# A Nanobody Against a DUF427 Protein: Loop Packing and Strand Pairing

The surface covered by this nanobody has two parts: a patch of loops rich in proline, and the exposed edge of a β-strand near the C-terminus. Both belong to a DUF427 domain-containing protein from Enterobacterales. All structures and binding effects described here are computed predictions, not experimental measurements.

Target sequence: MSDLVSASGKPVKIPGPDHPITLTRYPARVVVRAAGQTLADSRNVLILQEATYPPVFYFPREDVNRALLQKNEHVSYCPYKGDCSYFSLVLNGEQEANVAWSYEMPYNAVVAIKDHLAFYPDKVTEIRTEA

Starting nanobody sequence: EVQLVESGGGVVQPGGSLRLSCAASGFTSSILGDYWYRQAAGIERELIAAILADGTTRYVDSVKGRFTISRDNSENTMYLQMNSLRAEDTGLYYCARWSLVSSSGSSSRRLSLSWGQGTLVTVSS

Modelled complex:
């Protein structure tokens, strides 16, 4: 099997049976709270299920309170999803690094998460759903 | 609240086997997934195995073919069968449960990640 690479030479992989990725619309309202604030509140959430990882809720950027978030210099790379940007929670002079992330130029297999953010559950107060 | 308690760790020779158990107790919840993680000294926990709500299992490459995750819903217990153990498998093993948990009198459910306290596995001759 030939190796796929990005323009910058990073390995690229396509999801398949050995590393499945599925994206589906989550059929309920999902709310993210942190630092006494609502960070996100959406009825248009995507749920991403990848390989062995726990499911991840992806929120449209328009449903996220971006005034509380500041993009930082931390980046990472996923061969299935692309380059990942990270956001800090900033409120009242306090900062919590890397509470959220986004794949701003996602690869085709996950293009639906473009313009979405996800949150680390252990770095927010709660993620809650309403049926 | 879901509480998880691991057991079954110990000292074993290379090539040996262990079976880890993770007993769950607490409020009834919708299970989204059950997981085993391990942590070697000086590094972050790594996810090694998952069993999803529908029973589908997944493994990282380093344990595929050697480890098997399973779940017995009637005993509210998940397991990790570890075969062909190697020195690099030494570490503290944690079970985790990802679930939607409701409180009495609420239609709203909170996404919850629960962790056990860990059970030590040492692979040494």
């Amino acid at each position: 099997m030939s190796d796929l690479v990005s323009a910058s030479g990073k390995p690229v992989k396509i999801p398949g049976p050995d590393h499945p990725i599925t994206l589906t619309r989550y059929p309920a309202r999902v709310v993210v709270r942190a630092a006494g604030q609502t960070l996100a509140d959406s009825r248009n959430v995507l749920i991403l299920q990848e390989a062995t990882y726990p499911p991840v809720f992806y929120f449209p950027r328009e449903d996220v309170n971006r005034a509380l978030l500041q993009k930082n210099e931390h980046v990472s790379y996923c061969p299935y999803k692309g380059d990942c940007s990270y956001f800090s929670l900033v409120l009242n002079g306090e900062q919590e690094a890397n509470v959220a992330w986004s794949y701003e130029m996602p690869y085709n297999a996950v293009v639906a998460i473009k313009d979405h953010l996800a949150f680390y559950p252990d770095k927010v107060t709660e993620i809650r759903t309403e049926a | 609240e879901v509480q998880l308690v691991e057991s079954g760790g110990g000292v074993v020779q290379p090539g040996g086997s262990l079976r880890l158990s993770c007993a769950a107790s607490g409020f009834t919840s919708s299970i989204l997934g059950d997981y085993w993680y391990r942590q070697a000294a000086g590094i972050e926990r790594e996810l090694i195995a998952a069993i999803l709500a529908d029973g589908t299992t997944r493994y990282v490459d380093s344990v595929k073919g050697r480890f098997t995750i399973s779940r017995d819903n009637s005993e509210n217990t998940m397991y990790l069968q570890m075969n062909s153990l190697r020195a690099e498998d030494t570490g503290l093993y944690y079970c985790a449960r990802w679930s939607l948990v409701s409180s009495s009198g609420s239609s709203s459910r909170r996404l919850s990640l629960s962790w056990g306290q860990g059970t030590l596995v040492t692979v040494s001759s």

Residues are numbered sequentially along each chain, without an antibody numbering scheme. In the starting complex, the target loop around Thr52, Tyr53, Pro54 and Pro55 lies against binder residues Leu32 and Tyr35 of CDR1, Leu47 of the framework, Ala50 and Arg58 of CDR2, and Trp98 of CDR3. Farther along CDR3, the backbones of Arg109 and Leu111 form hydrogen bonds with those of target Thr129 and Ile127.

Each variant is made from, and compared with, the best design so far, called the parent.

## CDR3 along the target's strand edge

Ser103Asp, in CDR3, is predicted to stabilize the complex strongly. The serine has no lasting contact with the target, whereas the aspartate forms a salt bridge with target Arg128. Pairing a carboxylate with this positive side chain probably helps secure the long binder loop against the strand. This variant becomes the parent.

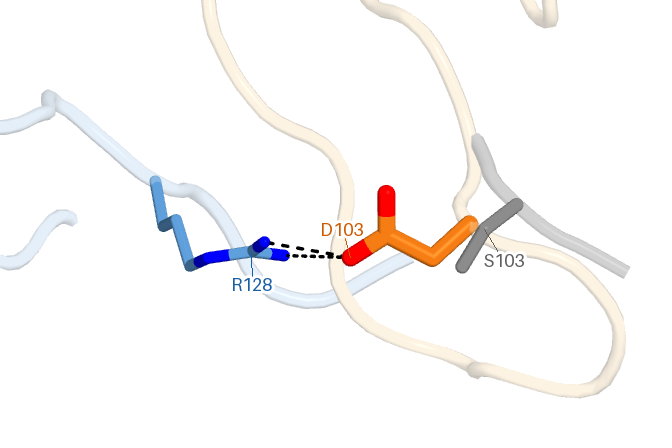
Ser103Asp is shown with target Arg128, with the old side chain in gray, the new one in orange and the target residue in blue. In every panel, a dashed line is a polar contact in that particular model; the text follows the consensus of the predictions, so the two can differ.

The double mutation Asp103Glu/Arg109Tyr is predicted to destabilize the complex severely. The parent has the salt bridge at 103 and backbone pairing between 109 and target Thr129, but the variant cannot be placed reliably on the target. Glutamate keeps the charge with a longer reach, and tyrosine adds a bulky ring. Either could be responsible on this evidence, and neither is kept.

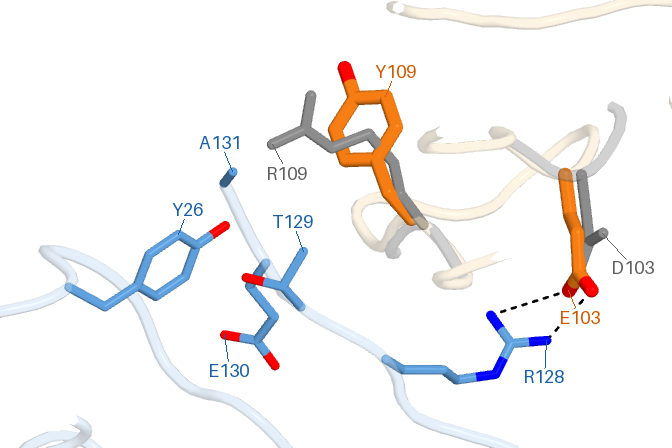
Asp103Glu/Arg109Tyr is shown with target Tyr26 and Arg128 through Ala131.

Ser107Glu, also in CDR3, is predicted to leave stability about the same. Neither residue makes a persistent target contact, which suggests that extra negative charge is of little use without a partner. The parent retains serine.

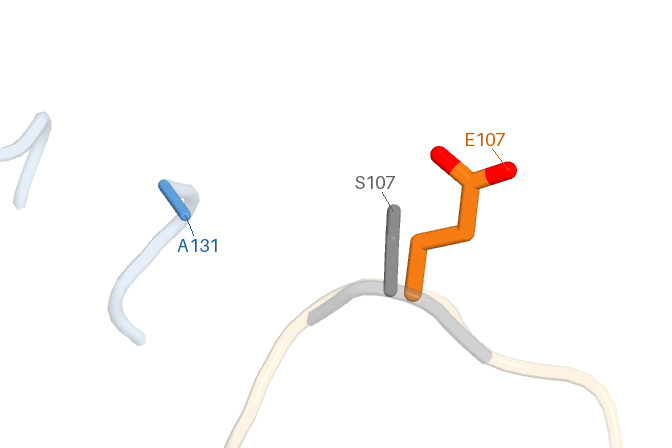
Ser107Glu is shown with target Ala131.

A large destabilization is predicted for Leu111Ile. The parent's leucine both pairs with the backbone of target Ile127 and packs against that residue, while the variant has no dependable binding geometry. Isoleucine is equal in size but branches at the β-carbon, closer to the backbone, so shape is the likely difficulty. Leucine stays.

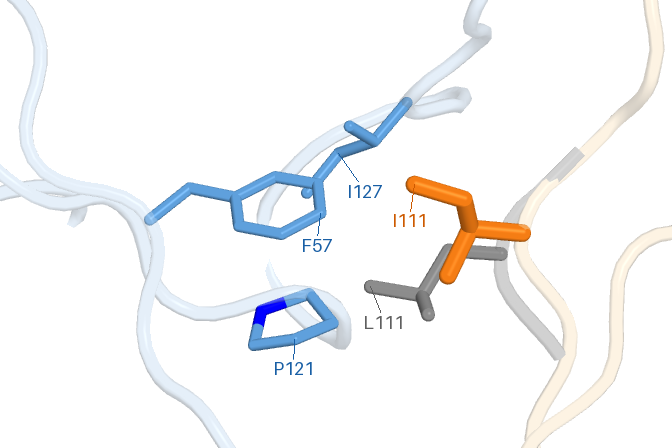
Leu111Ile is shown with target Phe57, Pro121 and Ile127.

## Aromatic side chains at the proline patch

In CDR1, Tyr35Phe is predicted to destabilize the complex. Both rings rest on target Pro54, but the variant loses the contact between binder Leu32 and target Pro55. The tyrosine hydroxyl may help position CDR1, although no hydrogen bond from it to the target is seen. Tyr35 is retained.

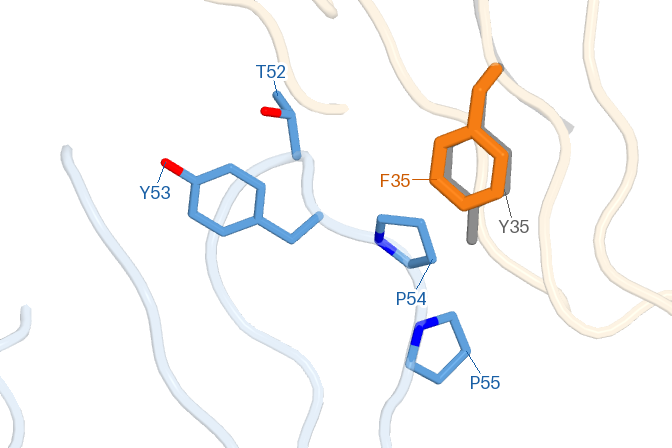
Tyr35Phe is shown with the target loop from Thr52 to Pro55.

Trp98Tyr, at the start of CDR3, is predicted to stabilize the complex greatly. Tryptophan contacts target Pro54 and Pro121 in the parent, whereas tyrosine lies against the consecutive Pro54 and Pro55. Aromatic faces associate well with proline rings, and the smaller ring plausibly fits this pair more closely. Tyr98 joins Asp103 in the parent.

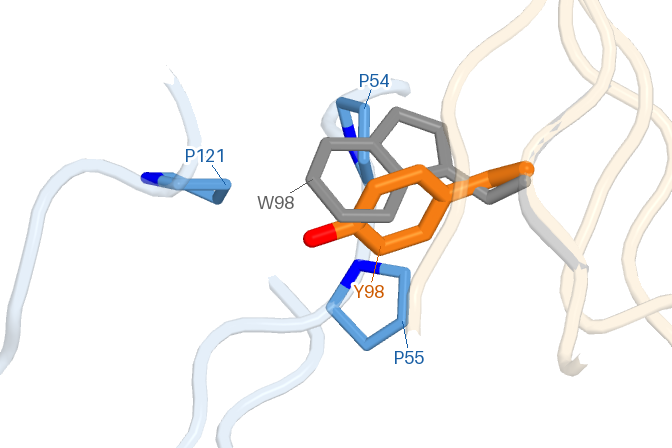
Trp98Tyr is shown with target Pro54, Pro55 and Pro121.

## Side chains around the paired backbones

The CDR3 mutation Leu100Ile is predicted to destabilize the complex. Leucine only grazes target Tyr26 and Thr129. Isoleucine packs against Thr129, and binder Leu111 gains a contact with target Phe57. These added contacts do not explain the loss, and the parent keeps Leu100.

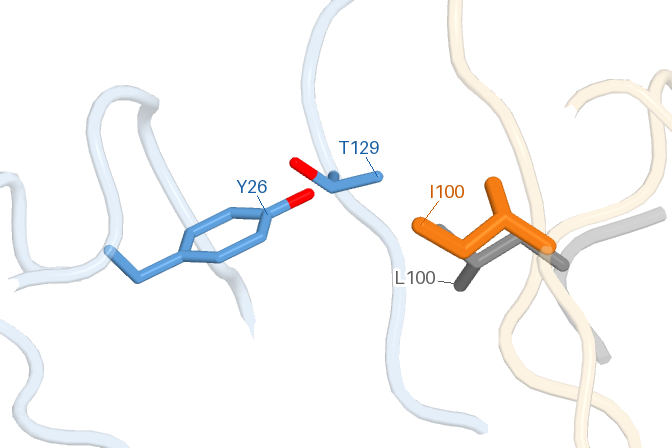
Leu100Ile is shown with target Tyr26 and Thr129.

With Arg109Ser, predicted stability is essentially unchanged. Serine preserves the backbone hydrogen bonding to target Thr129, an interaction that does not directly involve the side chain. The length and charge of arginine therefore seem to add little here. The parent stays as it is.

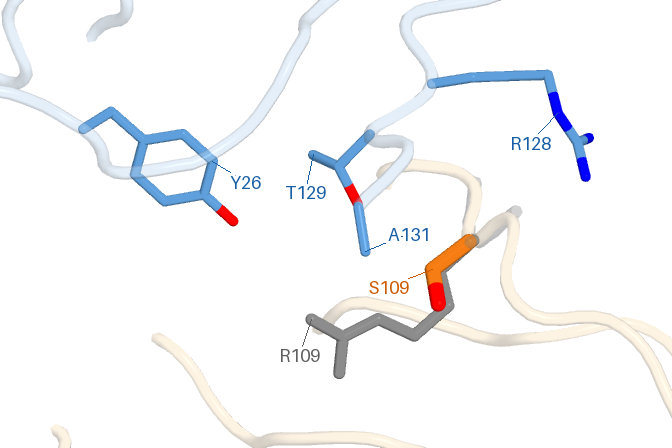
Arg109Ser is shown with target Tyr26, Arg128, Thr129 and Ala131.

Leu52Tyr/Leu111Tyr, which alters CDR2 and CDR3 together, is predicted to destabilize the complex strongly. In the parent, binder Leu52 touches target Gln49 and Leu111 sits against target Ile127. No trustworthy arrangement emerges for the variant. A ring at 111 might crowd the paired backbones, but its effect cannot be separated from that of the mutation at 52. Both leucines remain.

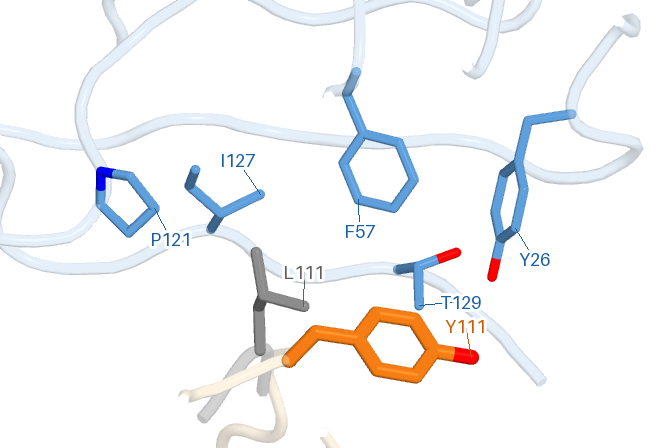
Leu111Tyr is shown with target Tyr26, Phe57, Pro121, Ile127 and Thr129, with the variant superimposed on the parent's pose.

For Ser108Asp, the prediction is a less stable complex. Serine forms a hydrogen bond with target Arg128, whereas aspartate merely brushes Arg128, Thr129 and Glu130. Binder Ser107 gains backbone pairing with target Ala131, while binder Leu52 loses its contact with target Gln49. A nearby arginine thus does not guarantee a salt bridge: the geometry may be unsuitable, or target Glu130 may repel the new charge. Ser108 is kept.

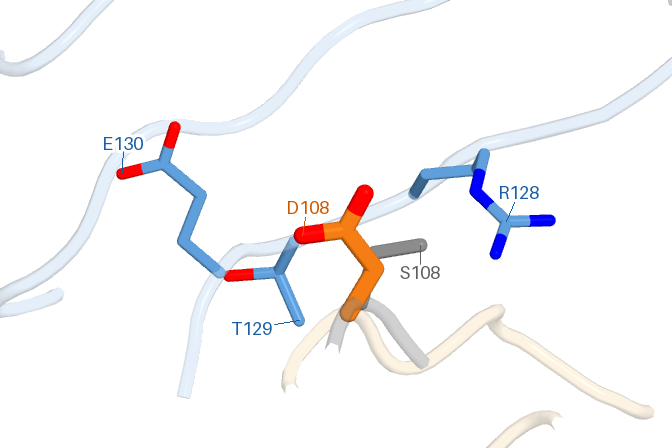
Ser108Asp is shown with target Arg128, Thr129 and Glu130.

Leu111Val is predicted to destabilize the complex, though less drastically than isoleucine at the same position. Valine maintains both the backbone bonding and the packing with target Ile127, and also touches target Phe57, so the contacts alone give no reason for the loss. Since valine and isoleucine are both β-branched, the site may prefer the more distant branch point of leucine, which the parent retains.

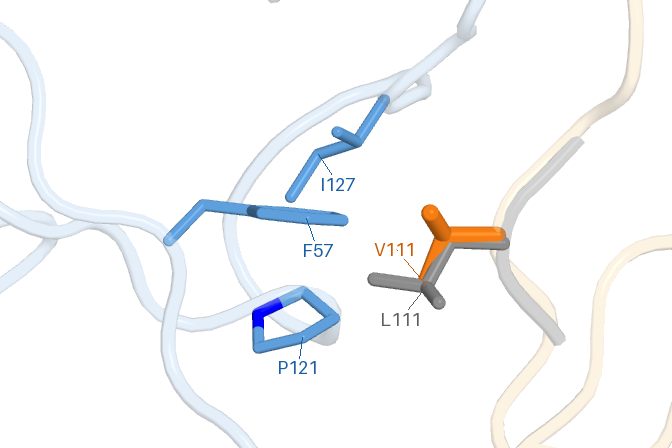
Leu111Val is shown with target Phe57, Pro121 and Ile127.

Together, the CDR3 mutations Arg109Val/Leu113Met are predicted to stabilize the complex. Val109 keeps the backbone pairing with target Thr129 and adds packing against Thr129 and Ala131. Met113 reaches target Pro54, where leucine has no consistent contact. Target Arg128 also gains a backbone hydrogen bond with binder Ser108 and packing from binder Arg110. Valine suits an extended backbone and methionine is flexible enough to adapt to a ring surface, so either or both may contribute. The pair is carried into the parent.

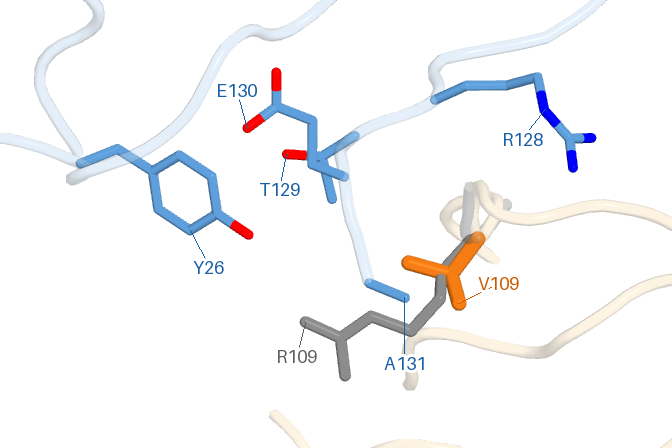
Arg109Val is shown with target Tyr26 and Arg128 through Ala131.

Val109Tyr is predicted neither to stabilize nor to destabilize the complex appreciably. Backbone pairing with target Thr129 persists, while packing shifts from target Thr129 and Ala131 to Glu130 and Ala131. Binder Arg110 no longer packs against target Arg128. This tolerance of tyrosine points toward Asp103Glu as the difficulty in Asp103Glu/Arg109Tyr, although the two variants have different parents. Valine stays.

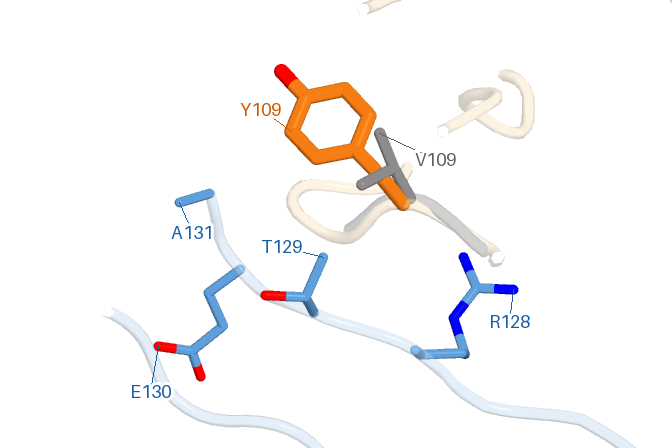
Val109Tyr is shown with target Arg128 through Ala131.

## Charged side chains across the interface

Arg110Ile makes little difference to predicted stability. The binder's arginine packs against target Arg128 despite their like charges, and isoleucine keeps that packing without the charge. Binder Ser108 meanwhile exchanges its backbone hydrogen bond to Arg128 for a packing contact. Any relief of repulsion may be small, or offset by that exchange. The parent keeps Arg110.

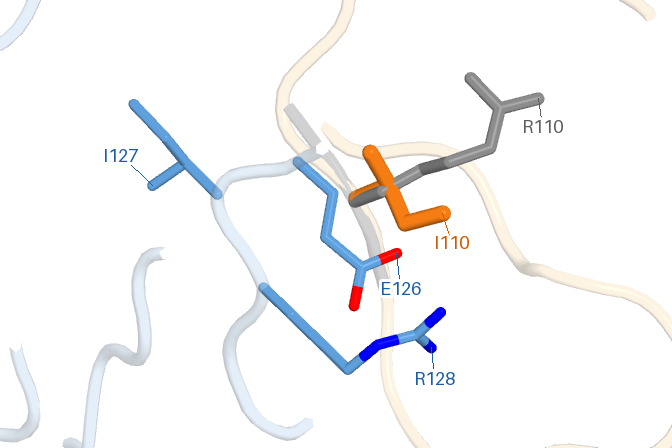
Arg110Ile is shown with target Glu126, Ile127 and Arg128.

Arg58Asn/Asp103Asn, spanning CDR2 and CDR3, is predicted to destabilize the complex greatly. Asn58 preserves the hydrogen bond to the backbone of target Ala51 and the packing with Ala51 and Thr52, but no longer reaches target Pro20. Neutral Asn103 loses the salt bridge and only skims target Glu126 and Arg128. Binder Ser106 and Ser108 also lose their hydrogen bonds to Arg128, although Leu111 gains contact with target Phe57. Disruption of the network around Arg128 is a plausible cause, but the shorter side chain at 58 may share responsibility. Neither mutation is adopted.

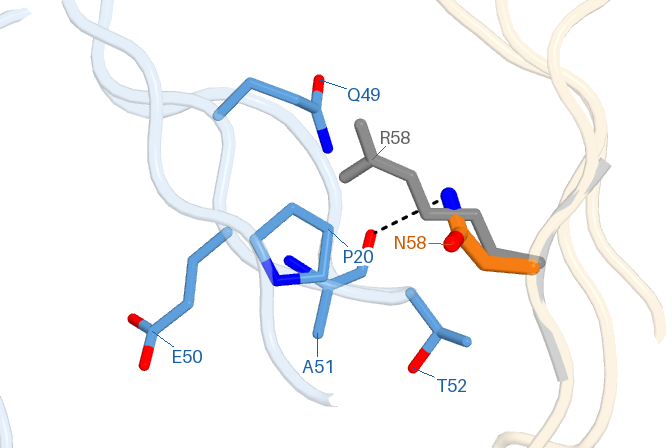
Arg58Asn is shown with target Pro20 and Gln49 through Thr52.

## The interface as a whole

The best design in the series carries Trp98Tyr/Ser103Asp/Arg109Val/Leu113Met and is predicted to form a far more stable complex than the starting nanobody, with a confidently modelled interface.

Final nanobody sequence: EVQLVESGGGVVQPGGSLRLSCAASGFTSSILGDYWYRQAAGIERELIAAILADGTTRYVDSVKGRFTISRDNSENTMYLQMNSLRAEDTGLYYCARYSLVSDSGSSSVRLSMSWGQGTLVTVSS

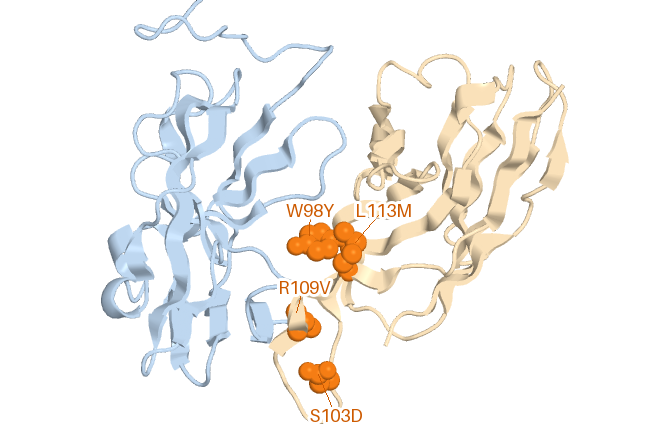
The whole final complex is shown with the target in pale blue, the binder in pale orange and the side chains that differ from the start as orange spheres.

At the target's Pro54 and Pro55, the predictions favor aromatic and aliphatic cover: tyrosine over tryptophan at binder position 98, and tyrosine over phenylalanine at 35, with Leu32 and Met113 alongside. Binder Leu47, Ala50, Leu52 and Arg58 cover the adjoining surface, though their individual contributions are untested.

Along the strand, the predictions favor backbone pairing through binder positions 109 and 111, with leucine at 111. Target Arg128 is best served by an aspartate at 103, supported by a small hydrogen-bonding serine at 108. Binder positions 107, 109 and 110 tolerate the single substitutions tried, and the predicted benefit of Val109 and Met113 is established only for the pair.

The changes to avoid on this evidence are β-branched residues at 111, isoleucine at 100 and aspartate at 108. Replacing Asp103 also looks risky, even with glutamate or asparagine, although both were examined only alongside a second mutation.